# Fitting an antibody to a Streptomyces DUF4873 protein

A surface that mixes exposed aromatic rings with acidic side chains poses two chemical problems: a binder must shield the rings from water, yet offer polar partners to any carboxylates it covers. The DUF4873 domain-containing protein from Streptomyces presented such a site, formed by a helix, a short strand and neighboring loops.

Target sequence: MTTYDGPATVTAGGTEYEVTARLTSTSTEWYGSLDVPDGEAAWAIFNTDDHTLRIGDREASFVAQGAGTDMDIQGSGRPPFGS

Starting antibody Fv: VH: QVQLQQSGPGLVKPSGTLSLTCAVSGASSNTPHVYSWVRQSPGRGLEWIGGINTSRNLYYSPSLKSRVTMSVDQPKNQFSLHLTSVTAADTAVYYCARADFKNSYWGQGTLVTVSS VL: DIQLTQSPSSLSVSVGDRVTITCRASQAISFFLAWYQQKPGKAPKLLLYAADKAASGVPSRFSGSGSGTDFTLTISSLQPEDFATYYCQHRDLRFFFGGGTKVEIK

Modelled complex:
Amino acid sequence: MTTYDGPATVTAGGTEYEVTARLTSTSTEWYGSLDVPDGEAAWAIFNTDDHTLRIGDREASFVAQGAGTDMDIQGSGRPPFGS
Amino acid sequence: QVQLQQSGPGLVKPSGTLSLTCAVSGASSNTPHVYSWVRQSPGRGLEWIGGINTSRNLYYSPSLKSRVTMSVDQPKNQFSLHLTSVTAADTAVYYCARADFKNSYWGQGTLVTVSS
Amino acid sequence: DIQLTQSPSSLSVSVGDRVTITCRASQAISFFLAWYQQKPGKAPKLLLYAADKAASGVPSRFSGSGSGTDFTLTISSLQPEDFATYYCQHRDLRFFFGGGTKVEIK
Repeated sequence: MTTYDGPATVTAGGTEYEVTARLTSTSTEWYGSLDVPDGEAAWAIFNTDDHTLRIGDREASFVAQGAGTDMDIQGSGRPPFGS
Repeated sequence: QVQLQQSGPGLVKPSGTLSLTCAVSGASSNTPHVYSWVRQSPGRGLEWIGGINTSRNLYYSPSLKSRVTMSVDQPKNQFSLHLTSVTAADTAVYYCARADFKNSYWGQGTLVTVSS
Repeated sequence: DIQLTQSPSSLSVSVGDRVTITCRASQAISFFLAWYQQKPGKAPKLLLYAADKAASGVPSRFSGSGSGTDFTLTISSLQPEDFATYYCQHRDLRFFFGGGTKVEIK
């Protein structure tokens, strides 16, 4: 189990949003939450289907699952953090 | 000043296809948004038909999904509604709309009557 | 799919009354709820977005509250121009409406 707590970039619909991510990865999945700067950014991310999360030079797709500016996410494929 | 202008015929025969177009002016393509079609039967509530988000993904009302198609003509800043196999139950005022986080913009409305 | 249930379906009220309209979502939708006013023969007008934020030009007597599943529109002192039908709308992916609440003169 690996964790990440720090800055990240969401790309949604070709627009980039700076967020803070609190993430966990296991052997089979990665997930966590994003602190989104405001409700407008959160709404934009929710109303866009193609999301990627970038940390450093790595990126991965995710699905937004909940709620406002403290947004729950479920990752797809390999996590963009850890080893 | 975002403006939405609707066009299309107001009379459609039963079993035919309802077709409407919405021309959009004054909107930024970079602002996250959703374009929608909404209808309202006489004396009734608003019914969302479907929408097209900023990513150009299409979402349809489950009750209309089998009969509805929406499309975008990006060079003309237009989006369209096609509803097939219409009956009298499809008689309504049809609106196009654009929503962003803080705003909602609406076309003028088109009464479409399904009648022989 | 999200269902929105508005109550009441109609109100008979007087100028100056405090009006409260509720909207319940079948599942949590955070604050992605809007309120609209519609007068006969006109397109709906956005009153509130993000559950409690007023759209441009909306009088301060209109306020909203709630998050998750239970939302409320309040008109603190009804004015003659406020007799209309009010709709809630979920504004996330699928933009479903509530059934509407007709506010009419007593």

All structures and binding outcomes here came from prediction, and none was measured. Antibody residues carry the label HC (heavy chain) or LC (light chain) and are numbered sequentially along each chain. Each variant was made from the running best, initially the starting design, and compared with it.

## HC Phe101Asp

HC Phe101, in CDR-H3, lay against Gly39, Glu40 and Trp43 of the target helix. The aspartate variant was predicted to lose much of its affinity. No reliable pose emerged, probably because a small carboxylate could not replace the ring's broad packing surface.

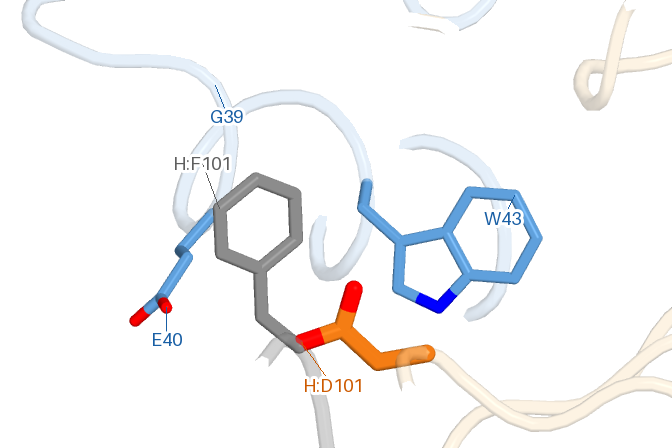
HC Phe101Asp is shown with the old side chain in gray, the new in orange, and target Gly39, Glu40 and Trp43 in blue. Throughout, dashed lines are the polar contacts of just the one model drawn; a bond that most other predictions lack is treated as absent in the text.

## HC Ser55Asn + HC Asp100Phe

HC Ser55, in CDR-H2, hydrogen-bonded to target Asp50, while HC Asp100, in CDR-H3, grazed target Trp43. The modelled interaction weakened greatly. The variant could not be placed with confidence, and the effects of the two substitutions could not be separated.

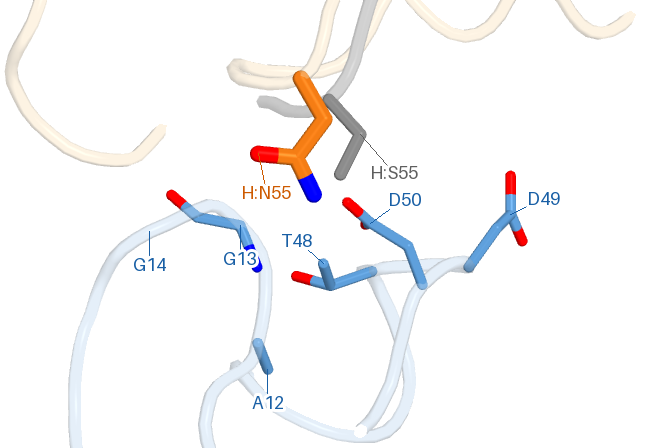
HC Ser55Asn is overlaid on the earlier pose near target Thr48, Asp49 and Asp50.

## HC Asn57Tyr + HC Phe101Lys

HC Asn57, in CDR-H2, hydrogen-bonded to target Asp49, and HC Phe101 covered the helix. The substitutions severely compromised predicted affinity, leaving no dependable pose. Lost aromatic packing was a plausible cause, although the tyrosine may also have contributed.

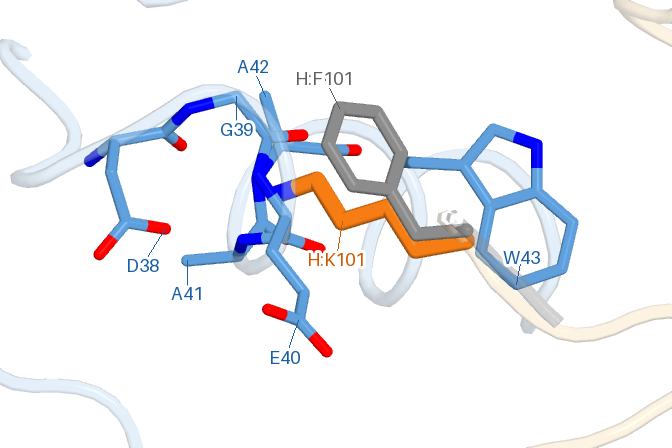
HC Phe101Lys is overlaid on the earlier pose beside target Asp38 through Trp43.

## LC Ser30Asn + LC Arg91Ser

LC Ser30, in CDR-L1, brushed target Ala67 and Gly68, while LC Arg91, in CDR-L3, hydrogen-bonded through its backbone to target Trp43. This variant was expected to lose affinity. Serine kept the backbone bond, but LC Phe95 left target Trp43 and HC Asn53 lost its bond to the target Asn47 backbone. New packing by HC Thr54 and HC Asp100 apparently did not compensate.

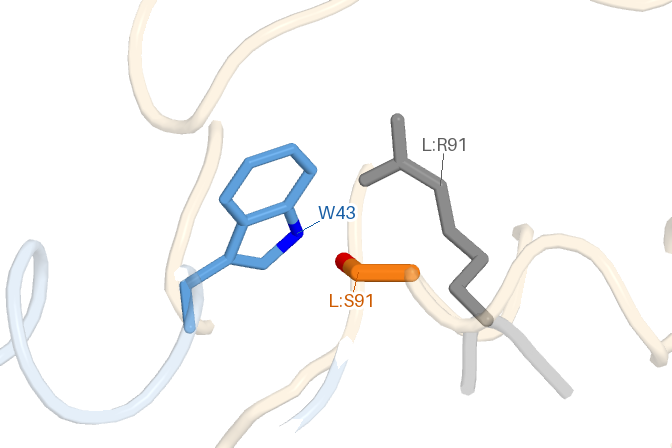
LC Arg91Ser appears beside target Trp43.

## HC Tyr59Arg

HC Tyr59, in CDR-H2, hydrogen-bonded to target Asp49. With arginine, the computed interaction gained strength, and the variant became the running best.

The arginine itself made no persistent contact in this model. Instead, the HC Pro32 backbone bonded to target Trp43, and HC Thr54 formed a main-chain hydrogen bond with target Asn47, while HC Asn53 traded its hydrogen bonds for packing. These adjustments, perhaps helped by positive charge near an acidic loop, may have accounted for the gain.

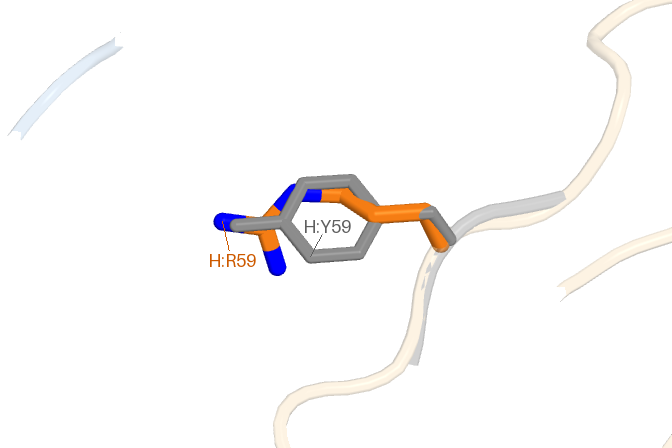
HC Tyr59Arg is shown with the old binder overlaid on the new pose.

## HC Pro32Asn + LC Leu93Pro

HC Pro32, in CDR-H1, bonded to target Trp43 and rested against Ala44 and Thr48; LC Leu93, in CDR-L3, then had no stable contact. The substitutions reduced predicted affinity. The asparagine retained only the contact with target Ala44. That loss may have outweighed a new salt bridge between HC Arg59 and target Asp49, though neither substitution was tested alone.

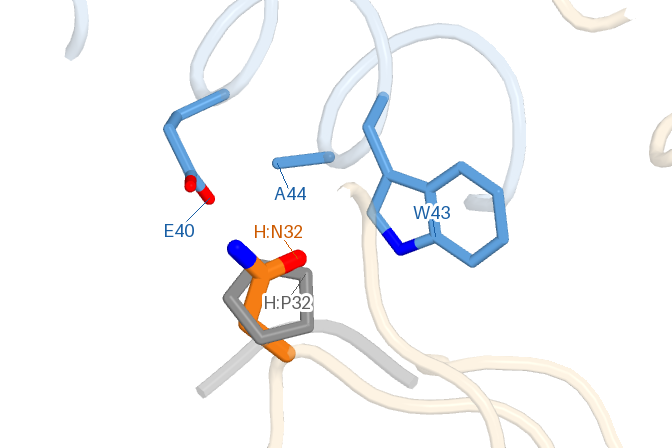
HC Pro32Asn appears near target Glu40, Trp43 and Ala44, with the old binder overlaid on the new pose.

## HC Phe101Pro

The HC Phe101 ring still spanned target Gly39, Glu40 and Trp43. The proline variant was predicted to suffer a large loss of affinity. It had no reliable pose, suggesting that a compact nonpolar ring could not cover the helix as phenylalanine had.

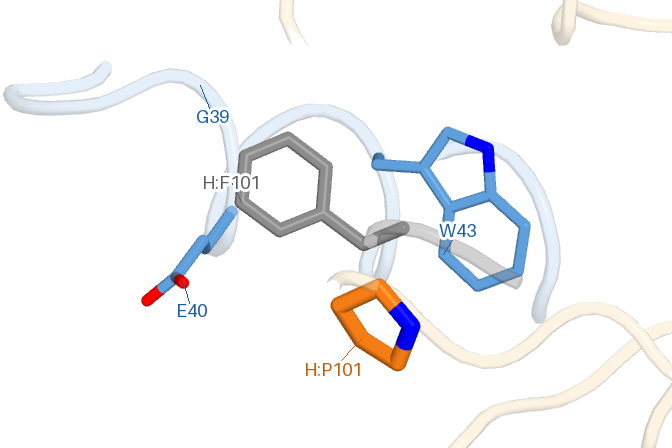
HC Phe101Pro faces target Gly39, Glu40 and Trp43.

## HC Val34Glu + HC Asn53Asp

HC Val34, in CDR-H1, lightly touched target Trp43 and Asn47, and HC Asn53, in CDR-H2, leaned on the latter. The modelled interaction became far weaker. The glutamate found no steady partner, the aspartate lay near target Asp49, and HC Pro32, Thr54 and Ser55 lost hydrogen bonds. Repulsion between carboxylates probably contributed.

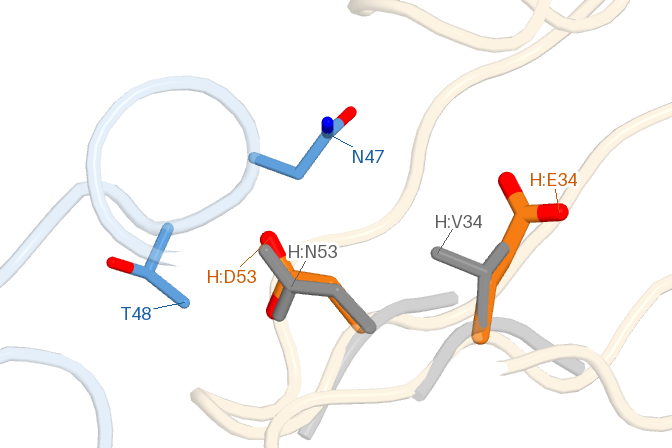
HC Val34Glu + HC Asn53Asp appears near target Asn47 and Thr48, with the old binder overlaid on the new pose.

## LC Ser30Gly + LC Phe31Arg

In CDR-L1, LC Ser30 contacted target Thr69, and LC Phe31 lay against target Asp38, Gly39 and Ala42. The substitutions boosted predicted affinity and joined HC Tyr59Arg in the running best.

The glycine made a main-chain hydrogen bond with target Gly68, whereas the new arginine had no lasting contact. HC Asn53 regained its bond to target Asp49, and LC Leu93 reached target Gln65. Glycine's flexibility may have let the backbones meet, and arginine may have suited the acidic surface, but the credit belonged to the pair.

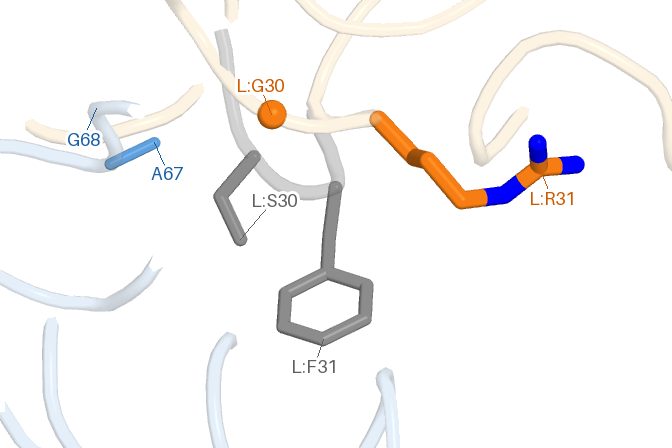
LC Ser30Gly + LC Phe31Arg appears near target Ala67 and Gly68, with the old binder overlaid on the new pose.

## LC Leu93Asn

LC Leu93 now nestled against target Phe46, Gln65 and Gly66. The asparagine variant was expected to lose affinity. Its amide only skimmed target Phe46 and Asn47, and light-chain bonds to target Ala67 and Gly68 disappeared. Leucine's nonpolar packing had probably steadied this edge of the interface.

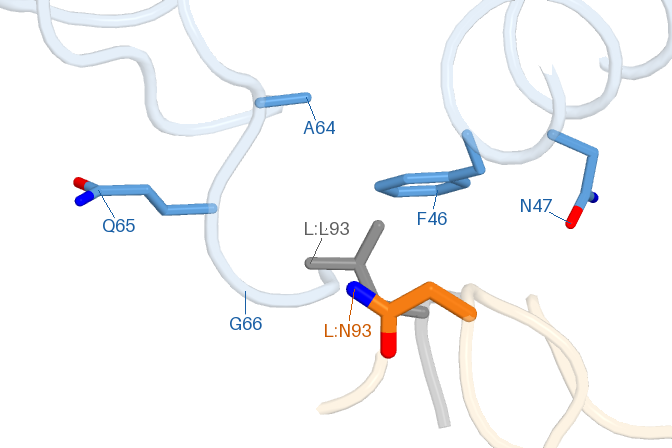
LC Leu93Asn is shown with target Phe46, Asn47, Gln65 and Gly66.

## HC Asn53Arg + HC Asp100Asn

HC Asn53 touched target Asn47 and bonded to Asp49, while HC Asp100 lay at the fringe of target Trp43. The computed interaction lost much of its strength, and no credible pose remained. Arginine may have been too long despite its complementary charge, but its effect was not isolated.

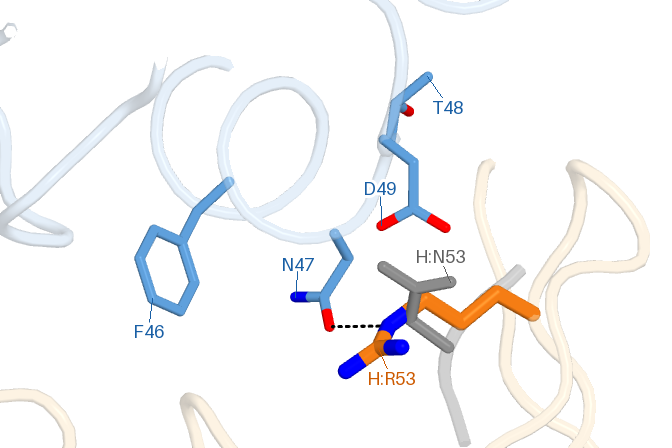
HC Asn53Arg appears beside target Phe46 through Asp49.

## HC His33Trp

HC His33, in CDR-H1, made only glancing contact with target Trp43 and Asn47. The substitution sharply compromised predicted affinity. Tryptophan gained no steady contact, HC Pro32 and Thr54 lost backbone bonds, and HC Ala99 left target Trp43. The larger ring probably disturbed its neighbors.

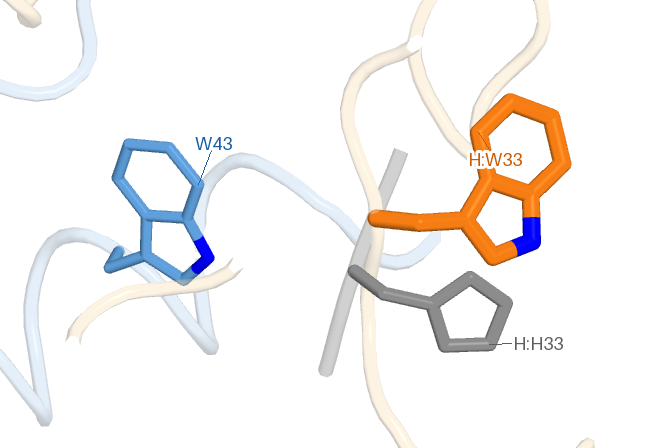
HC His33Trp is shown with target Trp43.

## LC Asp92Ser

LC Asp92, in CDR-L3, rested on target Phe46 and Ala67 and hydrogen-bonded to the latter's backbone. The serine variant was predicted to bind more weakly. Only the contact with target Phe46 survived, presumably because serine was too short to reach the loop.

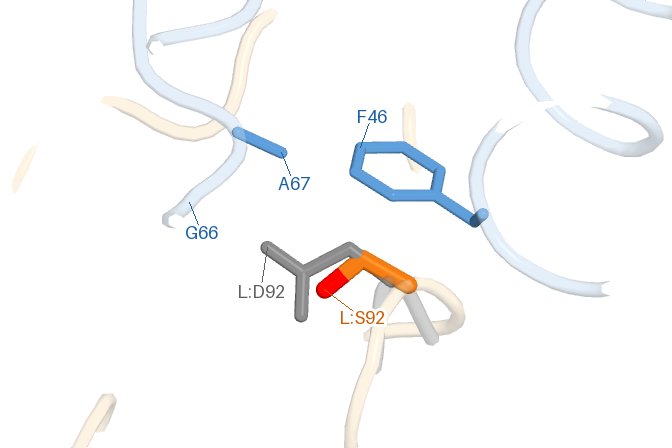
LC Asp92Ser appears with target Phe46, Gly66 and Ala67.

## HC Phe101Thr

HC Phe101 remained seated on target Gly39, Glu40 and Trp43. With threonine, the modelled interaction weakened drastically and yielded no trustworthy pose. As with the other replacements here, removal of the flat aromatic surface was the likely cause.

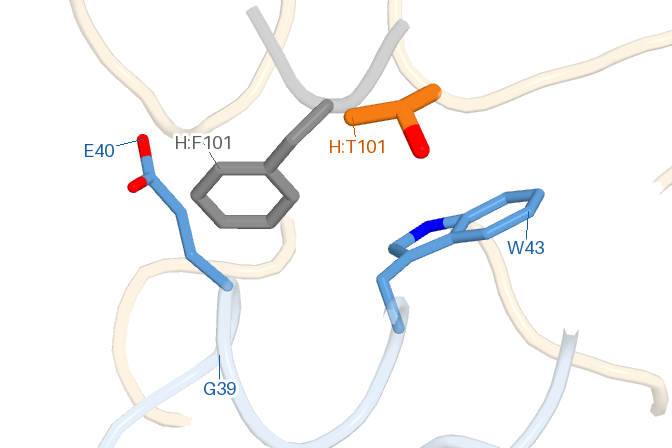
HC Phe101Thr faces target Gly39, Glu40 and Trp43.

## HC Arg59Ser

In the running best, HC Arg59 by now formed a salt bridge with target Asp49 and bonded to the target Phe46 backbone. The substitution greatly reduced predicted affinity. Serine reached neither partner, and HC Asn53 and LC Gly30 also lost hydrogen bonds. The long, charged side chain had apparently supported a wider network.

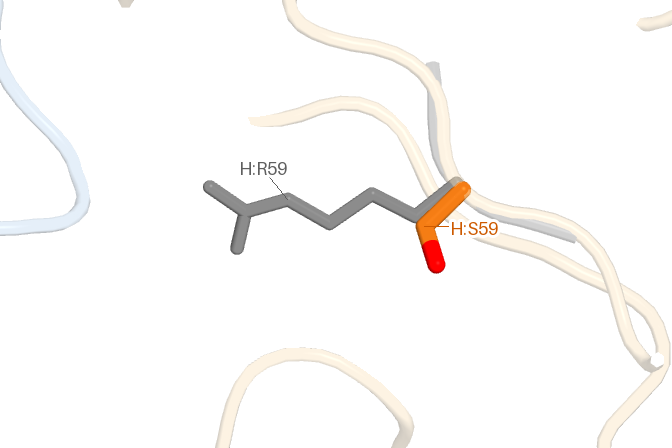
HC Arg59Ser is shown with the old binder overlaid on the new pose.

## HC Ser55Phe + HC Asp100Asn

HC Ser55 lay against target Asp49 and bonded to its backbone, while HC Asp100 scarcely met target Trp43. The variant was expected to lose affinity heavily and could not be reliably positioned. Phenylalanine lacked the bonding hydroxyl, but the accompanying substitution could also have been responsible.

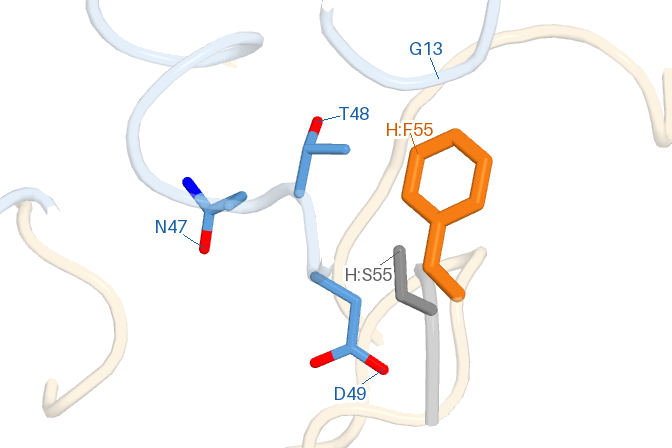
HC Ser55Phe appears near target Gly13, Asn47, Thr48 and Asp49.

## HC His33Tyr

HC His33 sat just within reach of target Trp43 and Asn47. The tyrosine variant's computed interaction was far weaker. Tyrosine grazed target Trp43, while HC Asn53 and Thr54 lost hydrogen bonds to the target. Like tryptophan, it seemed too bulky to leave CDR-H2 undisturbed.

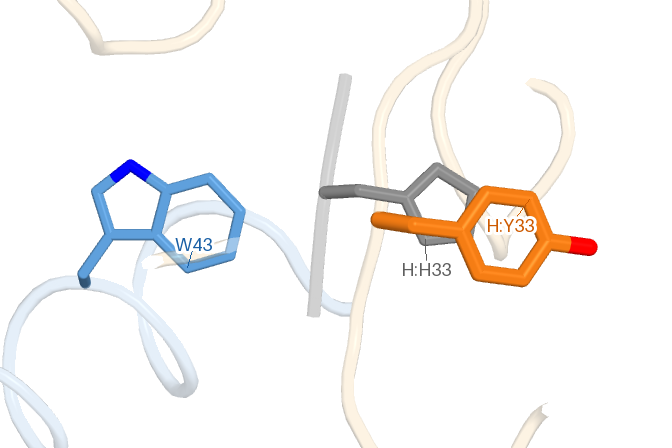
HC His33Tyr is shown with target Trp43.

## HC Arg59Pro

HC Arg59 linked target Asp49 and the target Phe46 backbone. The substitution compromised predicted affinity. Proline made no stable contact, the pose shifted, and HC Asn53 and Asn57 lost their bonds to target Asp49. A new salt bridge between HC Lys102 and target Glu40 may have made the loss milder than with serine.

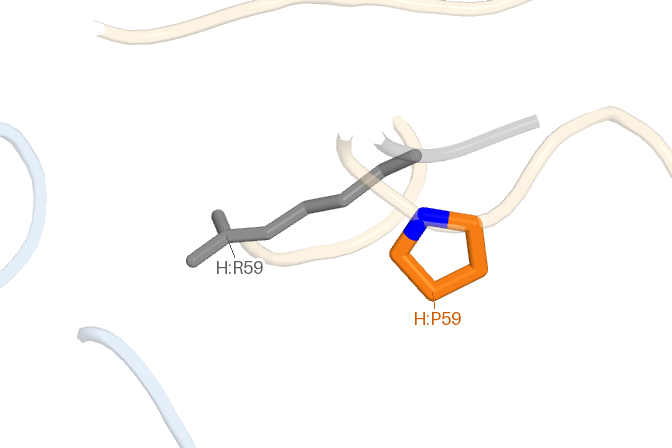
HC Arg59Pro is shown with the old binder overlaid on the new pose.

## HC Tyr59Arg + LC Ser30Gly + LC Phe31Arg

The overall best design carried these three substitutions. It was predicted to bind far better than the starting antibody, with moderate confidence in the modelled interface.

Final sequences: VH: QVQLQQSGPGLVKPSGTLSLTCAVSGASSNTPHVYSWVRQSPGRGLEWIGGINTSRNLRYSPSLKSRVTMSVDQPKNQFSLHLTSVTAADTAVYYCARADFKNSYWGQGTLVTVSS VL: DIQLTQSPSSLSVSVGDRVTITCRASQAIGRFLAWYQQKPGKAPKLLLYAADKAASGVPSRFSGSGSGTDFTLTISSLQPEDFATYYCQHRDLRFFFGGGTKVEIK

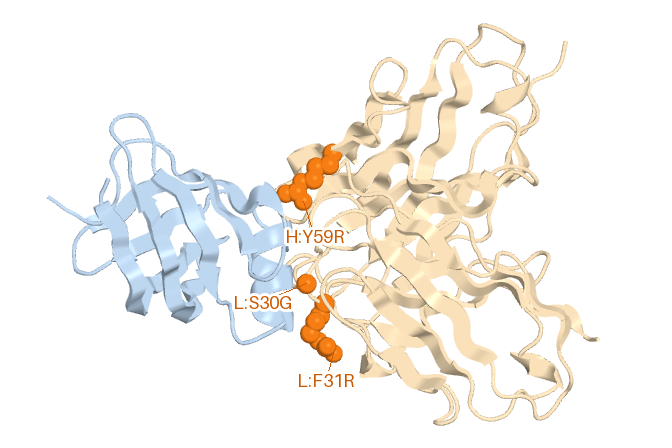
The final complex shows the target in pale blue, the binder in pale orange and the substituted side chains as orange spheres.

The predictions favored aromatic and nonpolar cover for the target helix: HC Phe101 over target Gly39, Glu40 and Trp43, LC Phe32 and Phe95 around the same tryptophan, and LC Leu93 against target Phe46. Along target Asn47 to Asp49, they favored compact, neutral hydrogen-bonding residues (HC Asn53, Thr54, Ser55 and Asn57) backed by the positive charge of HC Arg59. The target backbone at Ala67 and Gly68 was best met by LC Asp92 and by LC Gly30, introduced together with LC Arg31.

They disfavored removing the aromatic ring of HC Phe101, shortening HC Arg59 or LC Asp92, and making LC Leu93 polar. On the evidence of a paired substitution, they also argued against adding acidic side chains near target Asp49. Larger rings at HC His33 fared poorly too, even though the histidine itself hardly touched the target.